Client: What surface of the target, arsenate reductase from Pseudomonadota, does this 87-residue minibinder cover?

The target sequence is: MITIYHNPRCSKSRETLALVQAASERLGEPVEIVEYLKEPPSLATLRQLHTMLGVPVREMLRDNEAPYADLGLADPGLTEAELLAAVADNPILLQRPVVVRNRRAAIGRPPENVAPLLA

The starting binder is: SEVEKLIRASEKVIESAKKSIKAGPTDDDIDRIRLKIKAGKRIAKKAERMVKEGMPNQKELKHLIKKLKRVIKKLEKLLKRAIKAQQ

Predicted complex (target, then binder):
């Protein structure tokens, strides 16, 4: 199973989905497409994504969205747990796409970052 | 405007705070409650500064400061109960 947290309006998300679909055909693995703006990830799911990504939570955040400014998320005094909670309540904040395979994850920015997962 | 953006942010934080208060101490994550307290305090402090500086919308800013302080107190009580419930 290859899971992609996808935004169809984002070109990098669409390009990454194409890589995932090509890999699915080659590997014989199904693809689960999660449109996270329609089906928001739970806080528990976001914590799992963070662990699998192995990057600072701020790399999972989009800083050009209204909730980022509205909630003052630039404050360095906010913990990673608090930042993930903000993403759970405001899914537009999630950096996309995120690809998950075999308990590993990568952010497809640029899309080729997911290639090691798809090998 | 800057004042209009702050009013909008205040209203969103107040509404979000009311949802947590209604849900109670066992149905919300401690870090969600902490974030809302921190966001509310930051917005209230910014609104108080705007009032002192004579920015537009004085009546609305003062009203929102009062509402923010009320929900922050309720969130702080909620946080204490939530922490105890997870021990």
């Amino acid at each position: 199973m290859i899971t992609i947290y996808h935004n169809p309006r984002c070109s990098k998300s669409r390009e990454t989905l194409a890589l995932v679909q090509a890999a699915s055909e080659r590997l014989g693995e199904p693809v689960e497409i999660v449109e996270y703006l329609k089906e928001p990830p739970s806080l528990a799911t976001l914590r799992q994504l963070h662990t699998m990504l192995g990057v600072p939570v701020r790399e999972m955040l989009r800083d050009n969205e209204a909730p980022y400014a509205d909630l003052g998320l630039a404050d360095p005094g906010l913990t990673e747990a608090e930042l993930l909670a903000a993403v759970a309540d405001n899914p537009i904040l999630l950096q996309r796409p995120v690809v998950v395979r075999n308990r590993r994850a990568a952010i497809g920015r640029p899309p080729e970052n997911v290639a090691p997962l798809l090998a | 405007s800057e004042v209009e953006k702050l009013i909008r942010a205040s209203e969103k934080v107040i509404e979000s705070a009311k949802k947590s208060i209604k849900a109670g101490p066992t149905d919300d994550d401690i870090d969600r409650i902490r974030l809302k307290i921190k966001a509310g305090k930051r917005i209230a402090k910014k609104a108080e500064r705007m009032v002192k500086e004579g920015m537009p919308n004085q009546k609305e800013l003062k009203h929102l400061i009062k509402k923010l302080k009320r929900v922050i107190k309720k969130l702080e009580k909620l946080l204490k109960r939530a922490i105890k419930a997870q021990q």

Consultant: It covers a largely acidic patch of helices and loops, where target Asp70, Asp75, Glu82 and Asp89 lie alongside nonpolar Leu43, Leu71 and Leu78, several alanines, and basic Arg47. The binder's second helix makes most of the contacts, while its first reaches Asp70. Every structure and outcome here is computed, and none comes from an assay. Each design is compared with the reference, the best design so far.

Client: What happens with p.Asp29Val and p.Lys38Asp in the starting binder?

Consultant: The design is far less likely to bind, by the model. In the reference, binder Asp29 forms a salt bridge with target Arg47, and binder Lys38 with target Glu82. The variant has no reliable placement, but removing one charge and reversing the other plausibly spoils both pairings.

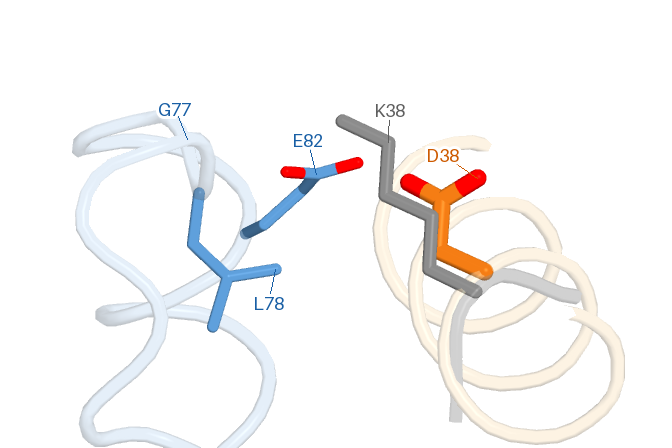
Binder p.Lys38Asp beside target Gly77, Leu78 and Glu82, with the old side chain gray, the new one orange and target residues blue. The close-ups each come from a single predicted structure, whose polar contacts are dashed; the discussion ignores those that don't recur across predictions.

Client: And p.Ala9Thr with p.Arg42Glu?

Consultant: Predicted binding becomes much less likely. Binder Ala9 originally rests against target Asp70, and binder Arg42 pairs with target Asp75. Glutamate could repel that aspartate, although no dependable complex emerges and the threonine may share the blame.

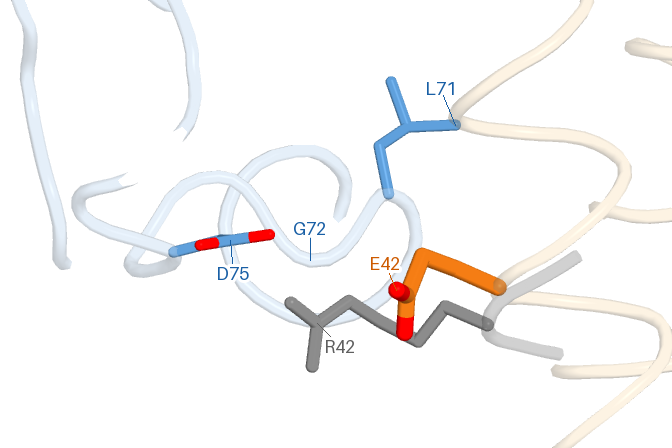
Binder p.Arg42Glu with target Leu71, Gly72 and Asp75.

Client: How about p.Arg32Tyr and p.Leu35Lys?

Consultant: The model makes this design far less likely to bind and cannot place it with confidence. Tyrosine lacks the charge that pairs binder Arg32 with target Asp89, while lysine brings a charge where binder Leu35 meets nonpolar target Leu78 and Ala86. Either could be costly.

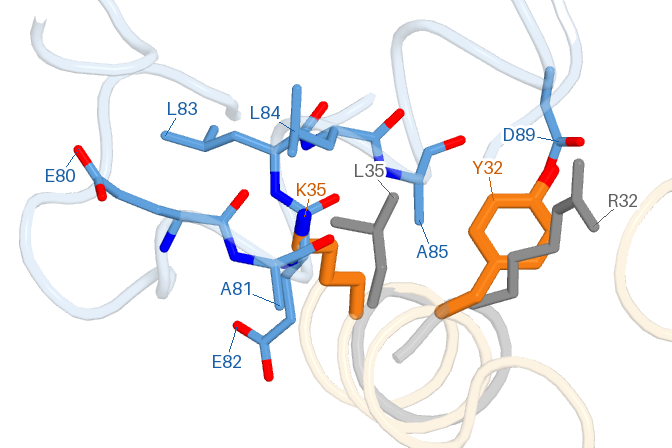
Binder p.Arg32Tyr and p.Leu35Lys laid onto the earlier pose, near target Glu82, Ala85 and Asp89.

Client: What does p.Arg42Asn do alone?

Consultant: Binding is much less likely in the prediction. Asparagine is short and neutral, so it cannot keep the salt bridge to target Asp75. The starting binder appears to depend on arginine here, as no trustworthy arrangement is found for the variant.

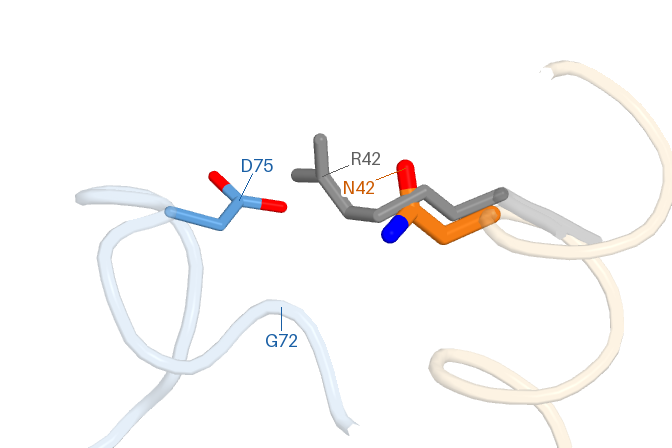
Binder p.Arg42Asn with target Gly72 and Asp75.

Client: What about p.Lys12Tyr with p.Asp31Arg?

Consultant: This pair leaves the design far less likely to bind, by the model. It removes the charges linking binder Lys12 to target Asp70 and binder Asp31 to target Arg47. The new arginine might also repel Arg47, but the variant's position is too uncertain to tell.

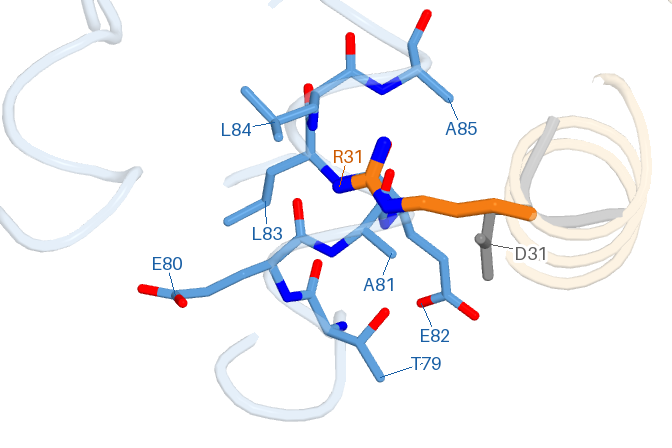
Binder p.Asp31Arg laid onto the earlier pose, near target Ala81, Glu82 and Ala85.

Client: And p.Asp31Ile by itself?

Consultant: The model finds binding less likely, so the starting binder remains the reference. Binder Asp31 has mixed surroundings: it pairs with target Arg47 and touches Ala81, but lies near the like charge of Glu82. Isoleucine removes both attraction and repulsion, apparently a poor trade here, and yields no reliable complex.

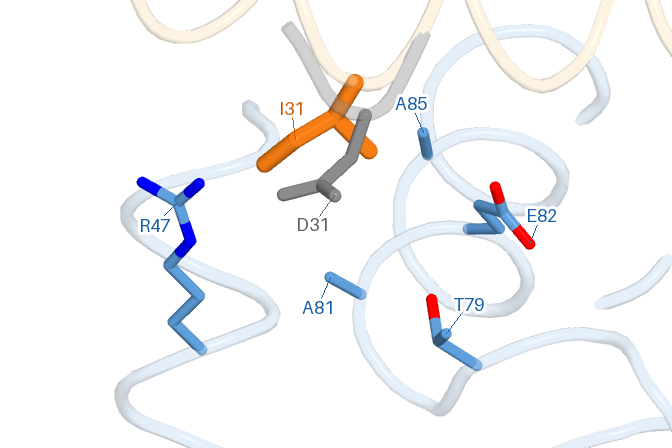
Binder p.Asp31Ile with target Arg47, Ala81 and Glu82.

Client: How does p.Ala39Val fare?

Consultant: It is more likely to bind, by the model, and becomes the reference. Like alanine, valine contacts target Leu71, and its extra methyl groups probably fit more snugly against that leucine. Nearby, binder Leu35 gains contact with target Glu82 while binder Asp31 stops resting against it.

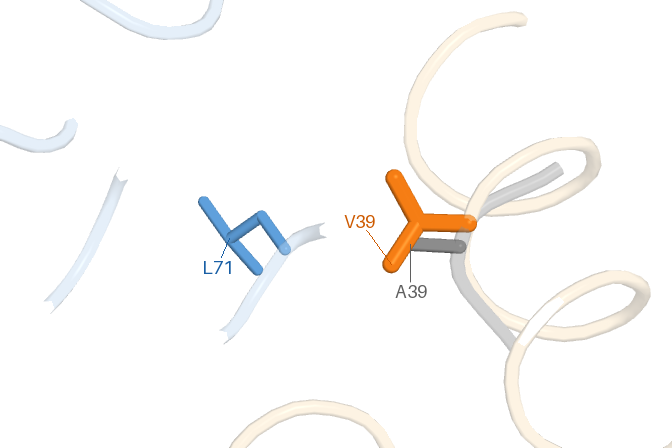
Binder p.Ala39Val with target Leu71.

Client: With binder Val39 in place, what does p.Arg42Asn do?

Consultant: Now predicted binding is more likely, and the substitution is kept. Asparagine makes a hydrogen bond to target Asp75 in place of the salt bridge. This same substitution is very damaging in the starting binder, and only Val39 distinguishes the backgrounds. Perhaps valine steadies the helix enough for a shorter polar side chain to serve.

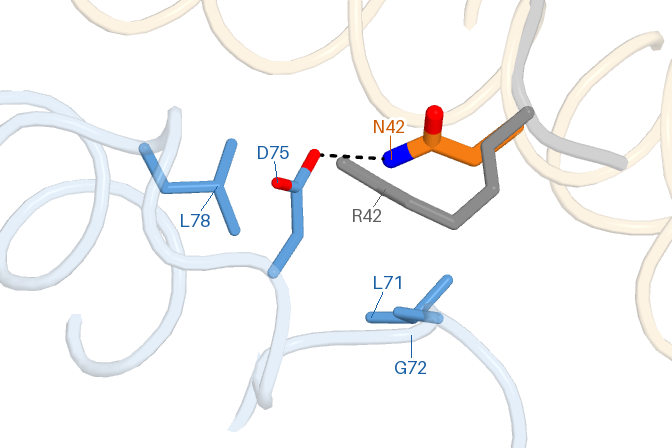
Binder p.Arg42Asn with target Leu71, Gly72, Asp75 and Leu78.

Client: What follows from p.Val3Ala and p.Asn42Arg?

Consultant: The design is less likely to bind, according to the model. The restored arginine hydrogen-bonds to the backbone of target Leu71 instead of pairing with Asp75, and binder Arg32 no longer leans on target Asp89. Binder position 3 has no persistent target contact either way, though its influence cannot be excluded.

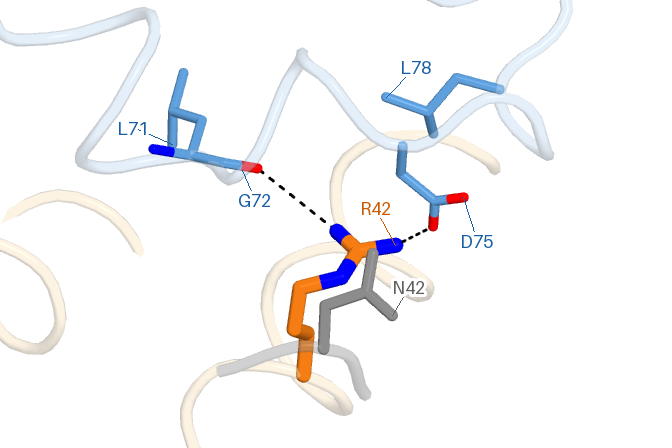
Binder p.Asn42Arg with target Leu71, Gly72, Asp75 and Leu78.

Client: And p.Ile72Val with p.Ile83Leu?

Consultant: Binding comes out more likely in the model, so both carry forward. They sit in the binder's third helix, without lasting target contact before or after. The contacts do not explain this gain.

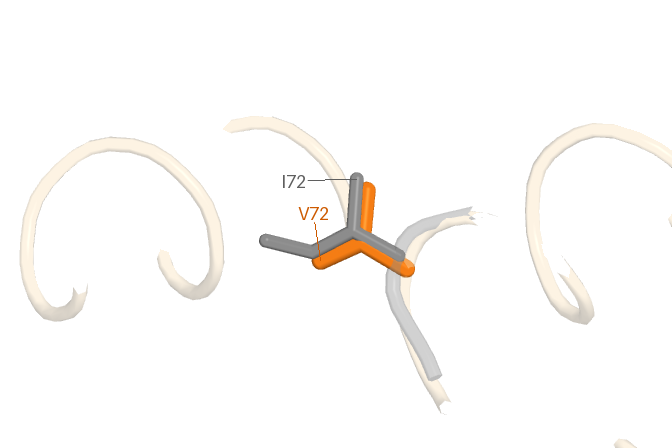
Binder p.Ile72Val, with no target residue close enough to be drawn.

Client: What is the effect of p.Val13Trp?

Consultant: By the model, the design is far less likely to bind. Binder Val13, in the first helix, only grazes target Leu71, and tryptophan finds no stable partner. Its bulk may shift the binder: Ala9 leaves target Asp70, and binder Asp29 leaves target Leu43 and Arg47. Binder Leu6 and Asp28 gain contacts, but binder Glu2 approaches the like charge of target Asp70.

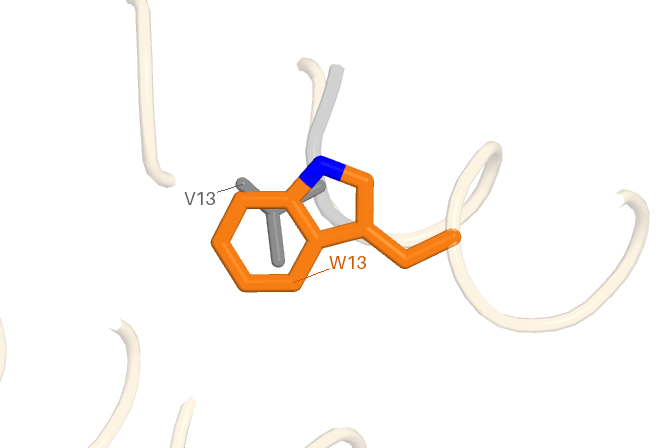
Binder p.Val13Trp, with the old binder laid onto the new pose and no target residue close enough to be drawn.

Client: How about p.Asp31Val and p.Asn42His?

Consultant: Together they make binding more likely in the prediction, giving a new reference. Binder Val31 lies against target Ala81 and Glu82, while binder His42 trades the hydrogen bond with target Asp75 for contact with Leu71 and Gly72. Target Arg47 loses binder Asp29 and Asp31 as partners but pairs with binder Asp28. That handover might explain why losing Asp31 is tolerated here, unlike in the isoleucine design, though neither substitution is isolated.

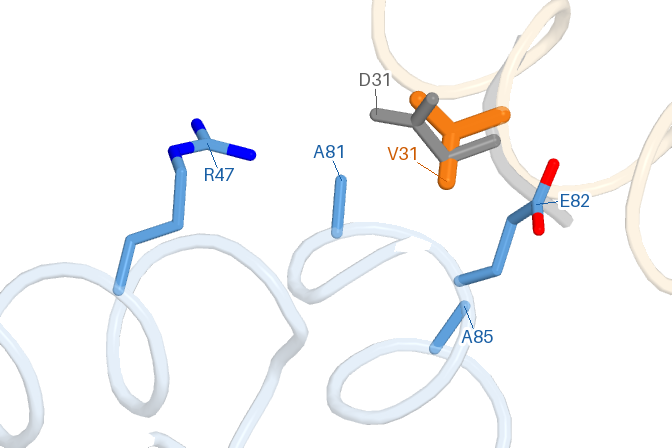
Binder p.Asp31Val with target Arg47, Ala81, Glu82 and Ala85.

Client: What comes of p.Leu35Trp with p.His42Phe?

Consultant: The modelled likelihood of binding falls sharply. Tryptophan keeps leucine's contacts with target Glu82, Ala85 and Ala86 and adds Leu73 and Leu78. However, binder Val31 and Arg34 lose target Glu82, and binder Lys38 loses its hydrogen bond to the backbone of target Gly77, suggesting that the large ring displaces its neighbours. Phenylalanine still meets target Leu71 and Gly72 but lacks histidine's polar nitrogens, which may also matter.

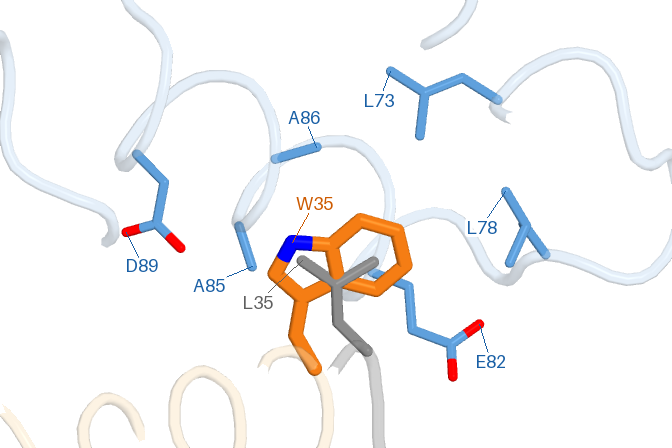
Binder p.Leu35Trp with target Leu73, Leu78, Glu82, Ala85 and Ala86.

Client: And p.Arg34Leu with p.Leu35Ala?

Consultant: This design is much less likely to bind, by the model, and has no dependable placement. Both original binder residues touch target Glu82. Leucine at 34 removes a positive charge near that acid, while alanine at 35 probably leaves a gap over target Ala85 and Ala86.

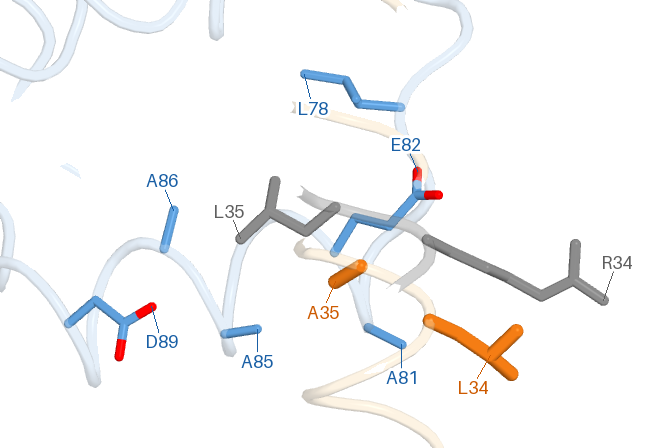
Binder p.Leu35Ala and p.Arg34Leu with target Leu78, Glu82, Ala85 and Ala86.

Client: What do p.Glu2Arg and p.Leu6Ala do?

Consultant: The model judges binding more likely, and both join the reference. Binder Glu2 has no regular target partner, whereas arginine forms a salt bridge with target Asp70. Binder His42 also gains a hydrogen bond to the backbone of target Gly72. The charge pairing is a plausible cause, but binder Ala6 could help indirectly despite making no sustained contact.

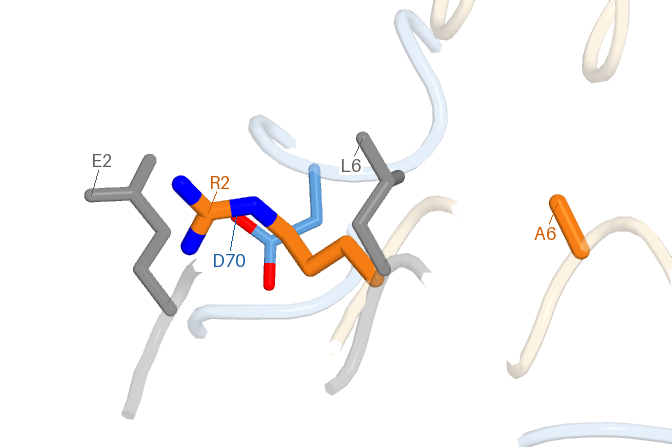
Binder p.Glu2Arg and p.Leu6Ala with target Asp70, the old binder laid onto the new pose.

Client: How does p.His42Asn compare?

Consultant: It is less likely to bind, by the model, so histidine stays. Asparagine recovers the hydrogen bond to target Asp75 but gives up the contact with Leu71 and Gly72, including the backbone hydrogen bond. In this background, a ring that offers both surface and polarity seems better suited.

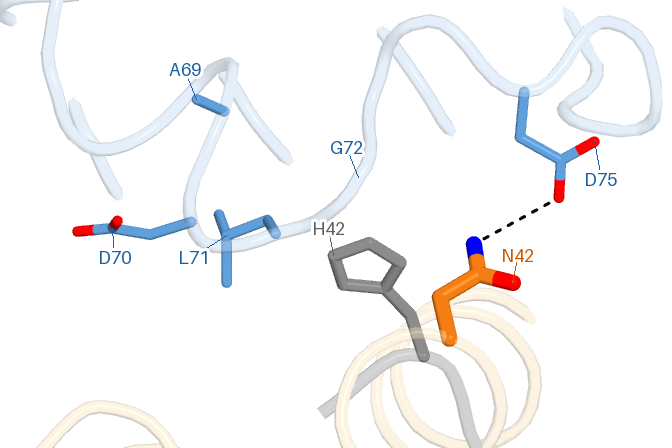
Binder p.His42Asn with target Leu71, Gly72 and Asp75.

Client: Which design is best overall?

Consultant: The one carrying p.Glu2Arg, p.Leu6Ala, p.Asp31Val, p.Ala39Val, p.Arg42His, p.Ile72Val and p.Ile83Leu. By the model, it is far more likely to bind than the starting binder, and its interface is predicted with confidence.

Its sequence is: SRVEKAIRASEKVIESAKKSIKAGPTDDDIVRIRLKIKVGKHIAKKAERMVKEGMPNQKELKHLIKKLKRVVKKLEKLLKRALKAQQ

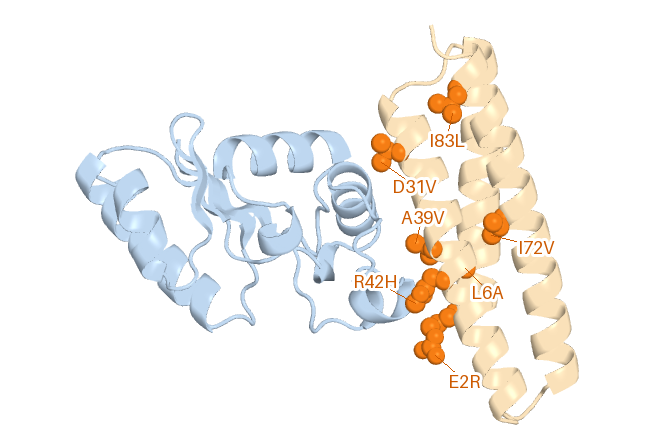
The whole final complex, with the target pale blue, the binder pale orange and side chains that differ from the start as orange spheres.

Client: So what does this target want from a binder?

Consultant: The predictions favor a second helix with moderately sized nonpolar side chains at its centre: binder Val31 against target Ala81 and Glu82, Leu35 against target Glu82, Ala85 and Ala86, and Val39 against target Leu71. At binder position 42, they favor histidine over asparagine in the final background, resting on target Leu71 and Gly72 and bonding to the latter's backbone.

Around that centre, they favor complementary charges. Binder Arg2, Lys36 and Lys38 pair with target Asp70, Asp89 and Glu82 respectively, and binder Asp28 with target Arg47. Lys38 also reaches the target loop at Gly77 and Leu78.

They disfavor tryptophan at binder position 13, designs with acids at 38 or 42, and designs that make position 35 charged, tiny or bulky, although the evidence on acids and on position 35 comes from paired substitutions. As asparagine at 42 shows, a side chain disfavored in one background can be favored once a neighbour changes.